Biochemist: The target is a PAS domain-containing protein from Methanoplanus: MDFLRKKNDQSRLYRFAFHYSPVGICIISHPDFEILEINRSFTEMVCSGADVKGKLFSSVWEKTKERDILMTGIVRNGVFGWERLKLKGPEDSGSVYLVHGVMFDDSYIMISVKIPEET

The starting nanobody, numbered sequentially along its chain, is: QVQLQESGGGLVQAGGSLRLSCAASGRTDGILAMGWYRQAPGKERELVATIKKGGSTNYADSVRGRFTIARDNAKNTVYLQMNSLNPEDTAVYYCNAKQYNPETGTADDYWGQGTQVTVSS

The two are predicted to dock like this:
Amino acid sequence: MDFLRKKNDQSRLYRFAFHYSPVGICIISHPDFEILEINRSFTEMVCSGADVKGKLFSSVWEKTKERDILMTGIVRNGVFGWERLKLKGPEDSGSVYLVHGVMFDDSYIMISVKIPEET
Amino acid sequence: QVQLQESGGGLVQAGGSLRLSCAASGRTDGILAMGWYRQAPGKERELVATIKKGGSTNYADSVRGRFTIARDNAKNTVYLQMNSLNPEDTAVYYCNAKQYNPETGTADDYWGQGTQVTVSS
Repeated sequence: MDFLRKKNDQSRLYRFAFHYSPVGICIISHPDFEILEINRSFTEMVCSGADVKGKLFSSVWEKTKERDILMTGIVRNGVFGWERLKLKGPEDSGSVYLVHGVMFDDSYIMISVKIPEET
Repeated sequence: QVQLQESGGGLVQAGGSLRLSCAASGRTDGILAMGWYRQAPGKERELVATIKKGGSTNYADSVRGRFTIARDNAKNTVYLQMNSLNPEDTAVYYCNAKQYNPETGTADDYWGQGTQVTVSS
């Protein structure tokens, strides 16, 4: 019983670390690019607080050369960034983010974002 | 665009084996996964097996243990080894590729023409 309680407590801490991280994190499926998990910081920075879980990642940022560089880097090399990218949501003129992407388990892509401090 | 060419279909007796091949050509960059689907008369197209770029495989329950999907990365070719065939495996088999489309930011599906597999009792 102590073993199971400790395991459940650790899982709760990992969920808290995910959602309370100051880094925006979005996890999408490979190869379909469905948004599987999204933390609070990503939602506020990129999605204006909208709940986009279950949607395609293409709904988050419109096509630009910089979105294509990000996604192509991840799908070809398994990793991208950290890089400064100007990325445009559906109803804005674009914002600059520090962006990182990584594929893991051949099934998931984790995209991480920060707001650059010295722009 | 990717183009898919299937081969290896035909007539076989129950208990027999067939090996299907699908060669990808044209713009093969950005292929994320390839696989096989099948459609029997009067039924919807169903997944048979997939293999991702990294080698991960997935099988329909009805074929697990009898069918094996494999990929030759150098040739952009996938194979479906079908063993212990039974008449319920009779269908048109379609090759599929999911390819990243930078215009939409999505994984688009491309299909071959299909190859008939007929299993007689």

Structural biologist: All structures here are computer models, and the effects on binding are predicted from their interfaces rather than measured.

Biochemist: What verdict would you give the nanobody mutation K52->V?

Structural biologist: Very unfavourable; predicted binding falls far below the starting design's. This CDR2 lysine hydrogen-bonds to the target's S107 and H30 backbone and rests against its D106. Valine is short and has no side-chain donor, which may explain why the mutant finds no reliable pose.

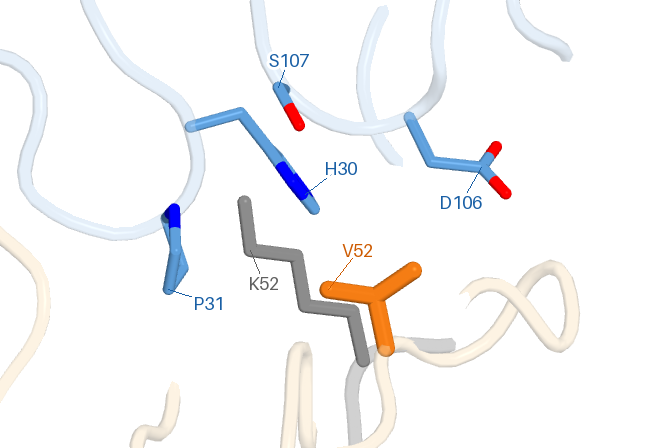
K52->V near target H30, P31, D106 and S107, with the old side chain gray, the new one orange and target residues blue. Dashes in these pictures mark polar contacts in a single prediction; the text counts only contacts that most of the models share.

Biochemist: Should D29->G bind worse than the incumbent, our best design so far?

Structural biologist: Yes, far worse, by prediction. D29 in CDR1 forms a salt bridge with the target's R76. Glycine removes the charge and probably loosens the loop, and the model cannot place this mutant confidently.

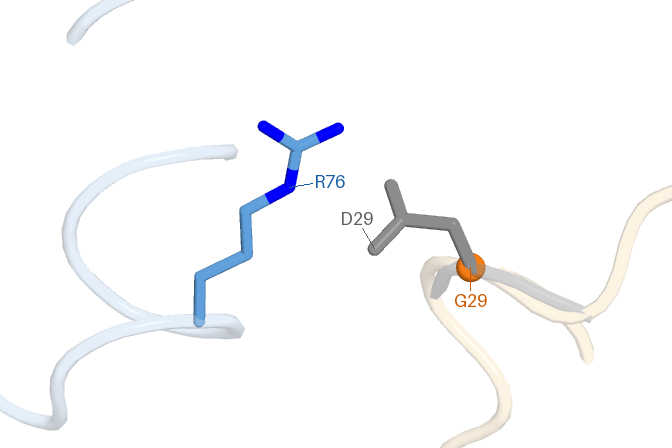
D29->G laid onto the earlier pose, beside target R76.

Biochemist: Is P102->R expected to enhance affinity or reduce it?

Structural biologist: Expected to reduce it sharply. The backbone at this CDR3 proline hydrogen-bonds to the target's K63 and R67. Arginine gives up the ring's rigidity and brings positive charge toward those basic residues. Either could contribute, but there is no dependable pose to check.

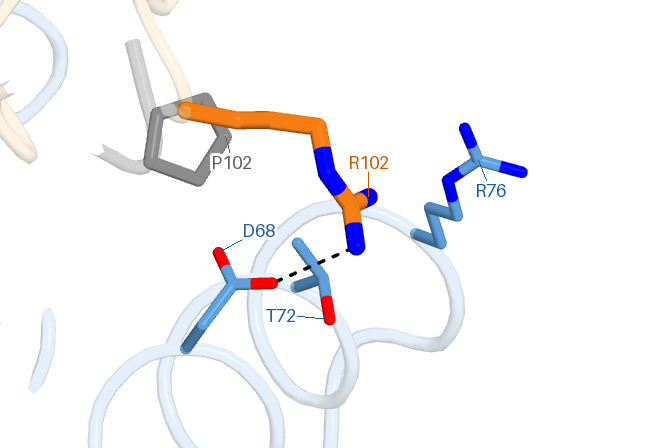
P102->R with target D68, T72 and R76.

Biochemist: Is the effect of Y100->M positive, negative or null?

Structural biologist: Strongly negative for predicted affinity. Y100 in CDR3 lies against the target's F33 and M71. Methionine is hydrophobic too, yet yields no convincing complex, suggesting that a flexible chain cannot replace the broad, flat ring.

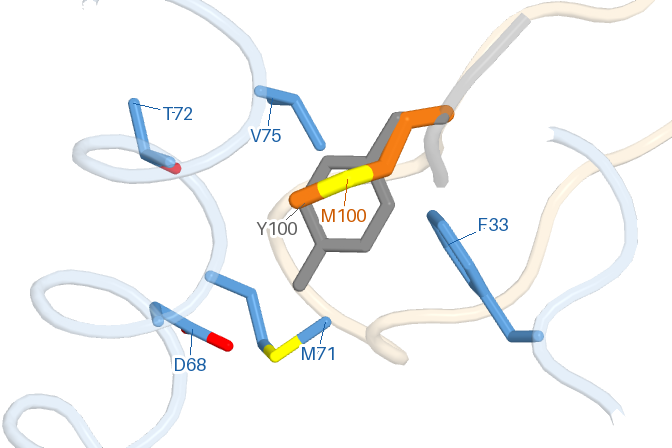
Y100->M laid onto the earlier pose, with target F33, M71 and V75.

Biochemist: Would A107->P help or hurt the interaction?

Structural biologist: It is predicted to help, and becomes the incumbent. This CDR3 alanine only grazes the target's P31 and F33, whereas proline packs against both and against D32. The binder's A33 also reaches target P31, and its Y100 reaches V75. The ring plausibly fills spare room while steadying the loop.

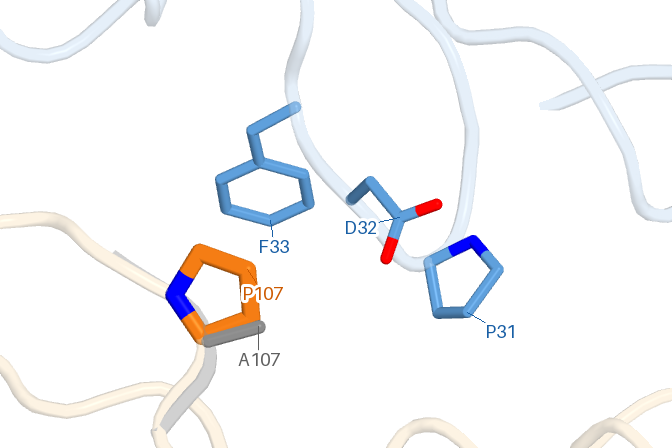
A107->P with target P31, D32 and F33.

Biochemist: Would L32->M bind more weakly than the incumbent, or more strongly?

Structural biologist: Much more weakly, the prediction says. Both residues at this CDR1 position touch the target's H30, P31, F33 and V75, although the binder's K52 and P107 lose their packing on P31. The contacts hardly explain so large a drop; perhaps branched leucine fits more snugly.

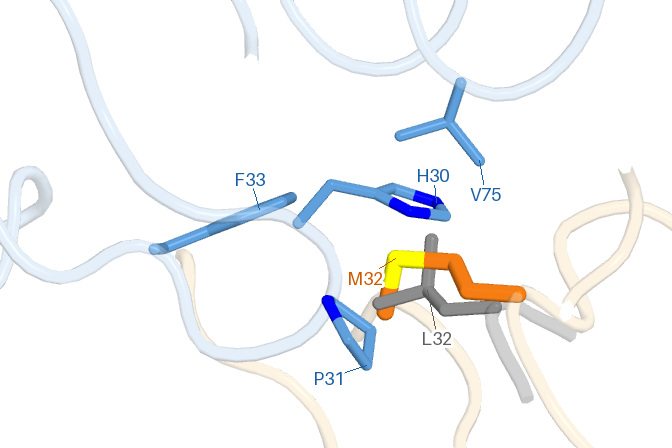
L32->M among target H30, P31, F33 and V75.

Biochemist: How would you judge D29->N?

Structural biologist: Unfavourable; modelled binding goes down. Asparagine has nearly aspartate's shape, but loses the salt bridge to target R76 and keeps no stable contact. The binder's Y100 also slips off target V75, and its P107 off P31. That points to the charge being important.

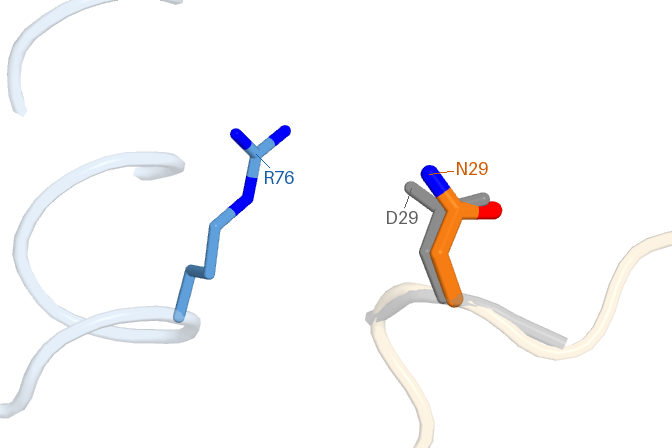
D29->N beside target R76.

Biochemist: Should G105->S bind worse than the incumbent?

Structural biologist: Yes, it is predicted to be worse. This CDR3 glycine merely brushes the target's F33, S58 and R67. Serine hydrogen-bonds to target D68 and packs on M71, while the binder's Y100 gains packing and hydrogen bonds with T72. However, the binder's L32 and K53 lose target V75, and its P102 loses the backbone bond to R67. The new contacts seem not to repay those displaced.

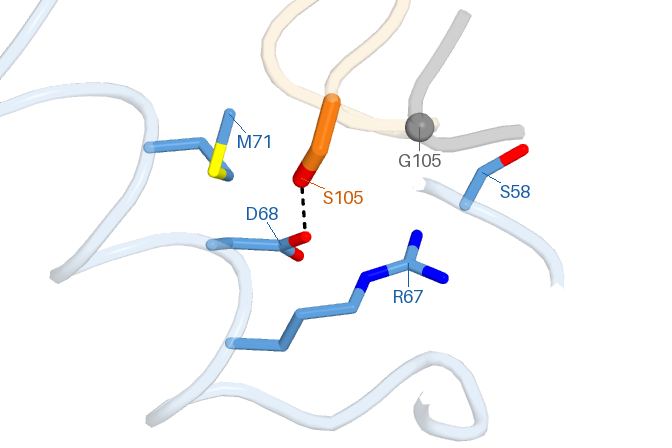
G105->S with target S58, R67, D68 and M71.

Biochemist: Do you expect Y100->P to enhance or reduce affinity?

Structural biologist: The predicted reduction is large, and no trustworthy pose emerges. The tyrosine now covers the target's F33, M71 and V75. Proline probably cannot span that surface, and it constrains the backbone too.

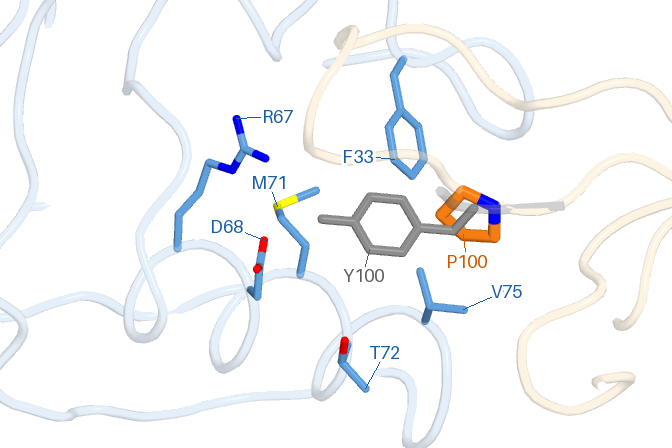
Y100->P laid onto the earlier pose, with target F33, M71 and V75.

Biochemist: Is E103->G positive, negative or null for affinity?

Structural biologist: Negative in the model. This CDR3 glutamate leans on the target's K63 and forms a salt bridge with it. Glycine only skims K63 and R67, so the likely cost is losing both the packing and the charge pairing.

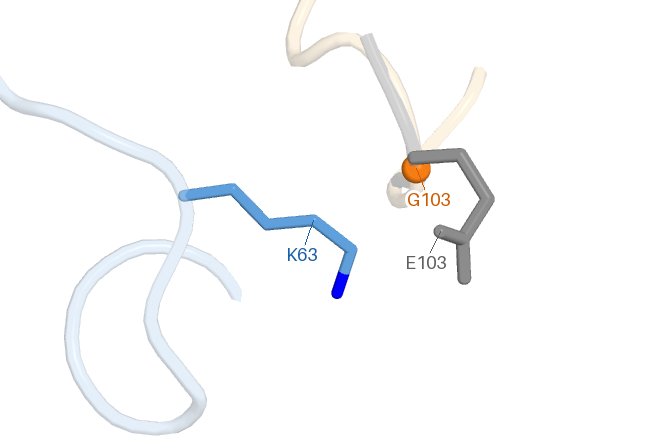
E103->G beside target K63.

Biochemist: Does D29->A help or hurt?

Structural biologist: It hurts predicted binding badly. The salt bridge to target R76 disappears with nothing in its place, and again the binder's Y100 loses V75 and its P107 loses P31. Glycine, asparagine and alanine all lack the negative charge; asparagine may suffer least because it retains aspartate's shape and polarity.

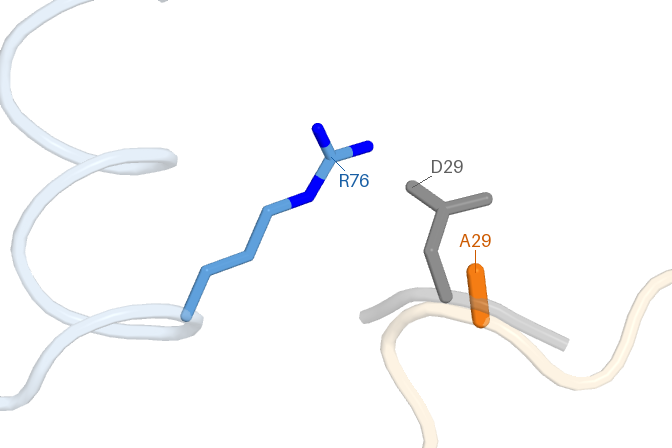
D29->A beside target R76.

Biochemist: Would P107->N be weaker or stronger?

Structural biologist: Far weaker, as computed, with no settled pose. Proline sits against the target's P31, D32 and F33. Asparagine is polar and more flexible, presumably a poor match for the two rings there. Like the comparison with alanine, this favors proline's compact, rigid shape.

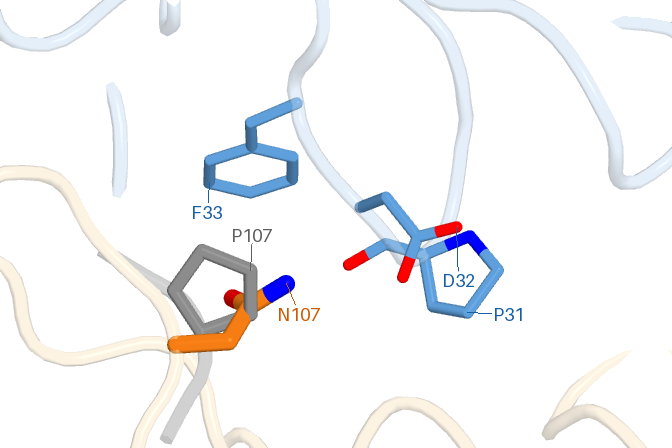
P107->N laid onto the earlier pose, with target P31, D32 and F33.

Biochemist: What is your verdict on T106->D?

Structural biologist: Favourable; predicted binding rises, and it joins P107 in the new incumbent. This CDR3 threonine scarcely meets the target's L56 and S58. Aspartate packs on L56 and hydrogen-bonds to S58, a hydroxyl being a good partner for a carboxylate. The binder's P102 gains a backbone bond to target K63, though its P107 loses P31. The added polar contacts appear to outweigh that loss.

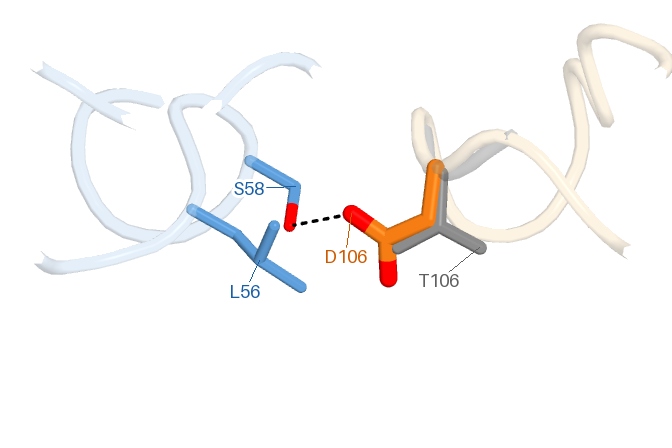
T106->D with target L56 and S58.

Biochemist: Should A33->W bind worse than this incumbent?

Structural biologist: Yes, much worse by prediction. The small CDR1 alanine tucks against the target's P31. Tryptophan is probably too bulky for that space, although without a credible pose the clash is only an inference.

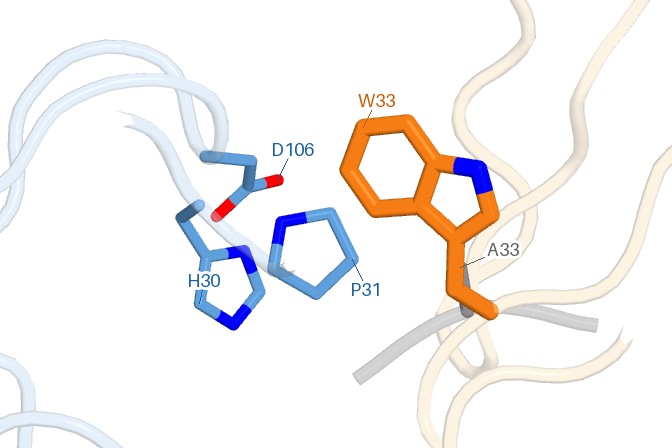
A33->W with target H30, P31 and D106.

Biochemist: With aspartate now at binder position 106, is E103->G expected to enhance or reduce affinity?

Structural biologist: Expected to reduce it again. In this incumbent the glutamate packs on target K63 without a salt bridge, and glycine hardly reaches it. The binder's D29 also loses its bridge to target R76. So the side chain seems useful beyond its own charge pairing, perhaps in holding the pose.

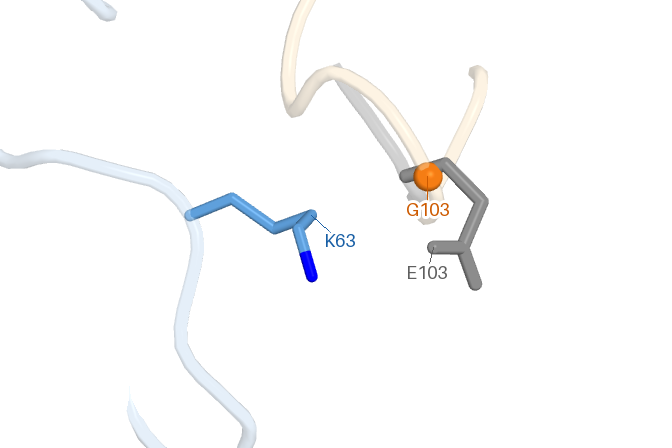
E103->G in the design carrying T106->D, beside target K63.

Biochemist: Is the effect of G105->R positive, negative or null?

Structural biologist: Heavily negative in the prediction, which offers no secure placement. Glycine lies just within reach of the target's F33, S58 and R67. Arginine could crowd that spot and repel R67. Since even serine is unfavourable, having no side chain may be what suits this position.

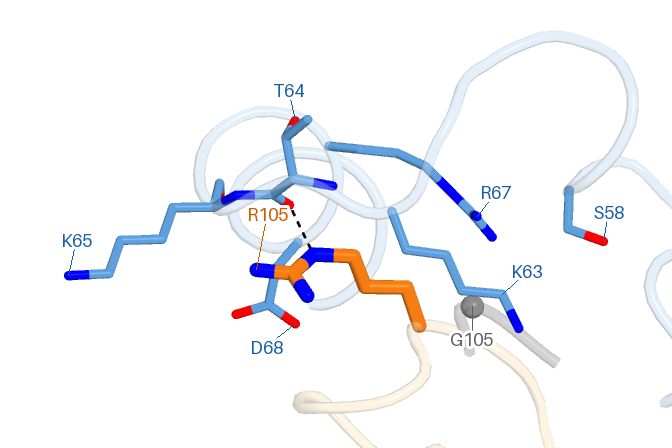
G105->R with target S58, K63, R67 and D68.

Biochemist: Would G30->L help or hurt?

Structural biologist: It helps predicted binding and is carried forward. This CDR1 glycine has only a glancing contact with target V75, while leucine packs on the helix at T72. The binder's Y100 also meets T72, and its L32 backbone hydrogen-bonds to target H30. The fuller packing apparently offsets a drawback: the binder's R27 now lies near the similarly charged target R76.

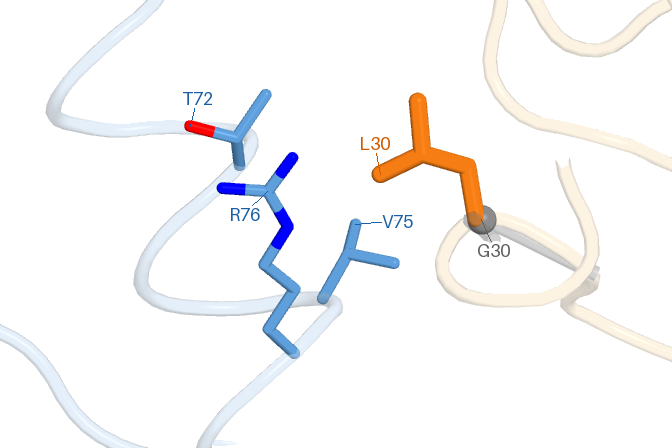
G30->L with target T72, V75 and R76.

Biochemist: Would Y100->S bind more weakly or more strongly?

Structural biologist: Much more weakly, according to the model. Tyrosine spans the target's F33, M71, T72 and V75. With serine, the nanobody adopts a different pose, in which the new hydroxyl bonds to the backbone of target P31. Keeping a hydroxyl without the ring seems insufficient to hold the original arrangement.

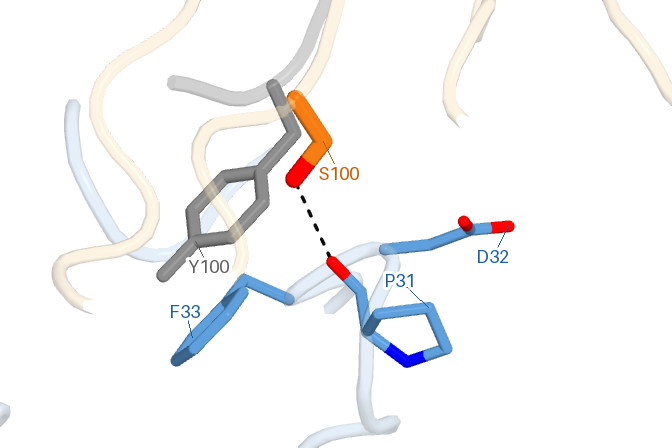
Y100->S with the old binder laid onto the new pose, near target P31, D32 and F33.

Biochemist: What verdict would you give Y100->V?

Structural biologist: Unfavourable; computed binding declines. Valine keeps target F33 but loses M71, T72 and V75. The binder's L30 gains V75, its G105 backbone bonds to R67, and its R27 moves away from R76. But its D29 loses the salt bridge and its L32 the bond to H30. Valine's remaining packing may soften the loss, yet no replacement tried matches tyrosine.

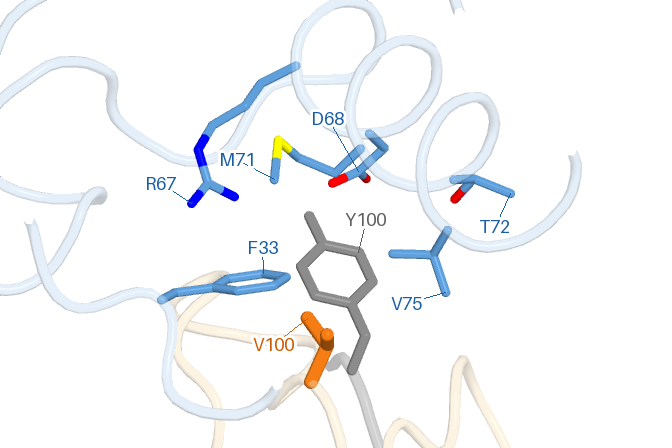
Y100->V with target F33, M71, T72 and V75.

Biochemist: Which design comes out best overall?

Structural biologist: The one carrying G30->L/T106->D/A107->P. It has a confidently modelled interface and is predicted to bind far better than the start.

Its sequence is: QVQLQESGGGLVQAGGSLRLSCAASGRTDLILAMGWYRQAPGKERELVATIKKGGSTNYADSVRGRFTIARDNAKNTVYLQMNSLNPEDTAVYYCNAKQYNPETGDPDDYWGQGTQVTVSS

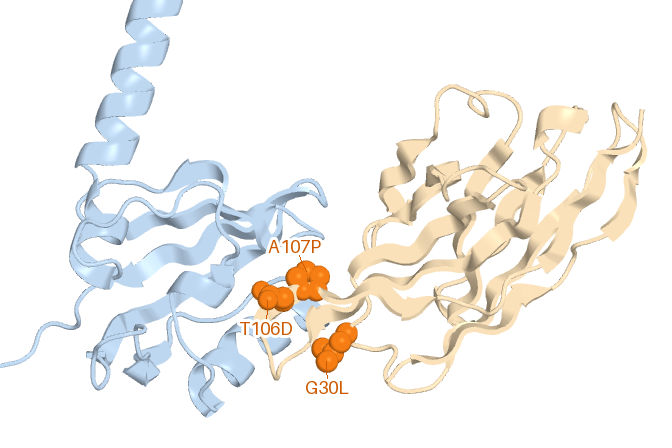
The whole final complex, with the target pale blue, the binder pale orange and the side chains changed from the start as orange spheres.

Biochemist: What does this target want from a binder?

Structural biologist: The predictions favor close, shape-matched packing on the target's P31 and F33 and its helical M71, T72 and V75. The binder supplies that with an aromatic ring at 100, leucines at 30 and 32, a small alanine at 33 and proline at 107. All three gains arise where a residue with only marginal contact is replaced by one that reaches the target.

Around that patch, they favor acidic binder residues: D29 for target R76, E103 for K63 and D106 for S58. The binder's K52 supplies hydrogen bonds to the target's H30, D106 and S107, and its P102 offers backbone bonds to K63 and R67. Binder K98 pairs with target D32, K53 bonds to the V75 backbone, and residues 54 to 56 bond to target D106, though these positions are untested by mutation.

In the binder, the predictions argue against neutralizing D29, stripping the side chain from K52 or E103, swapping Y100 or L32 for merely another hydrophobic residue, putting arginine at 102 or asparagine at 107, and adding bulk at A33 or G105. They favor a new contact when it leaves the established interface largely in place.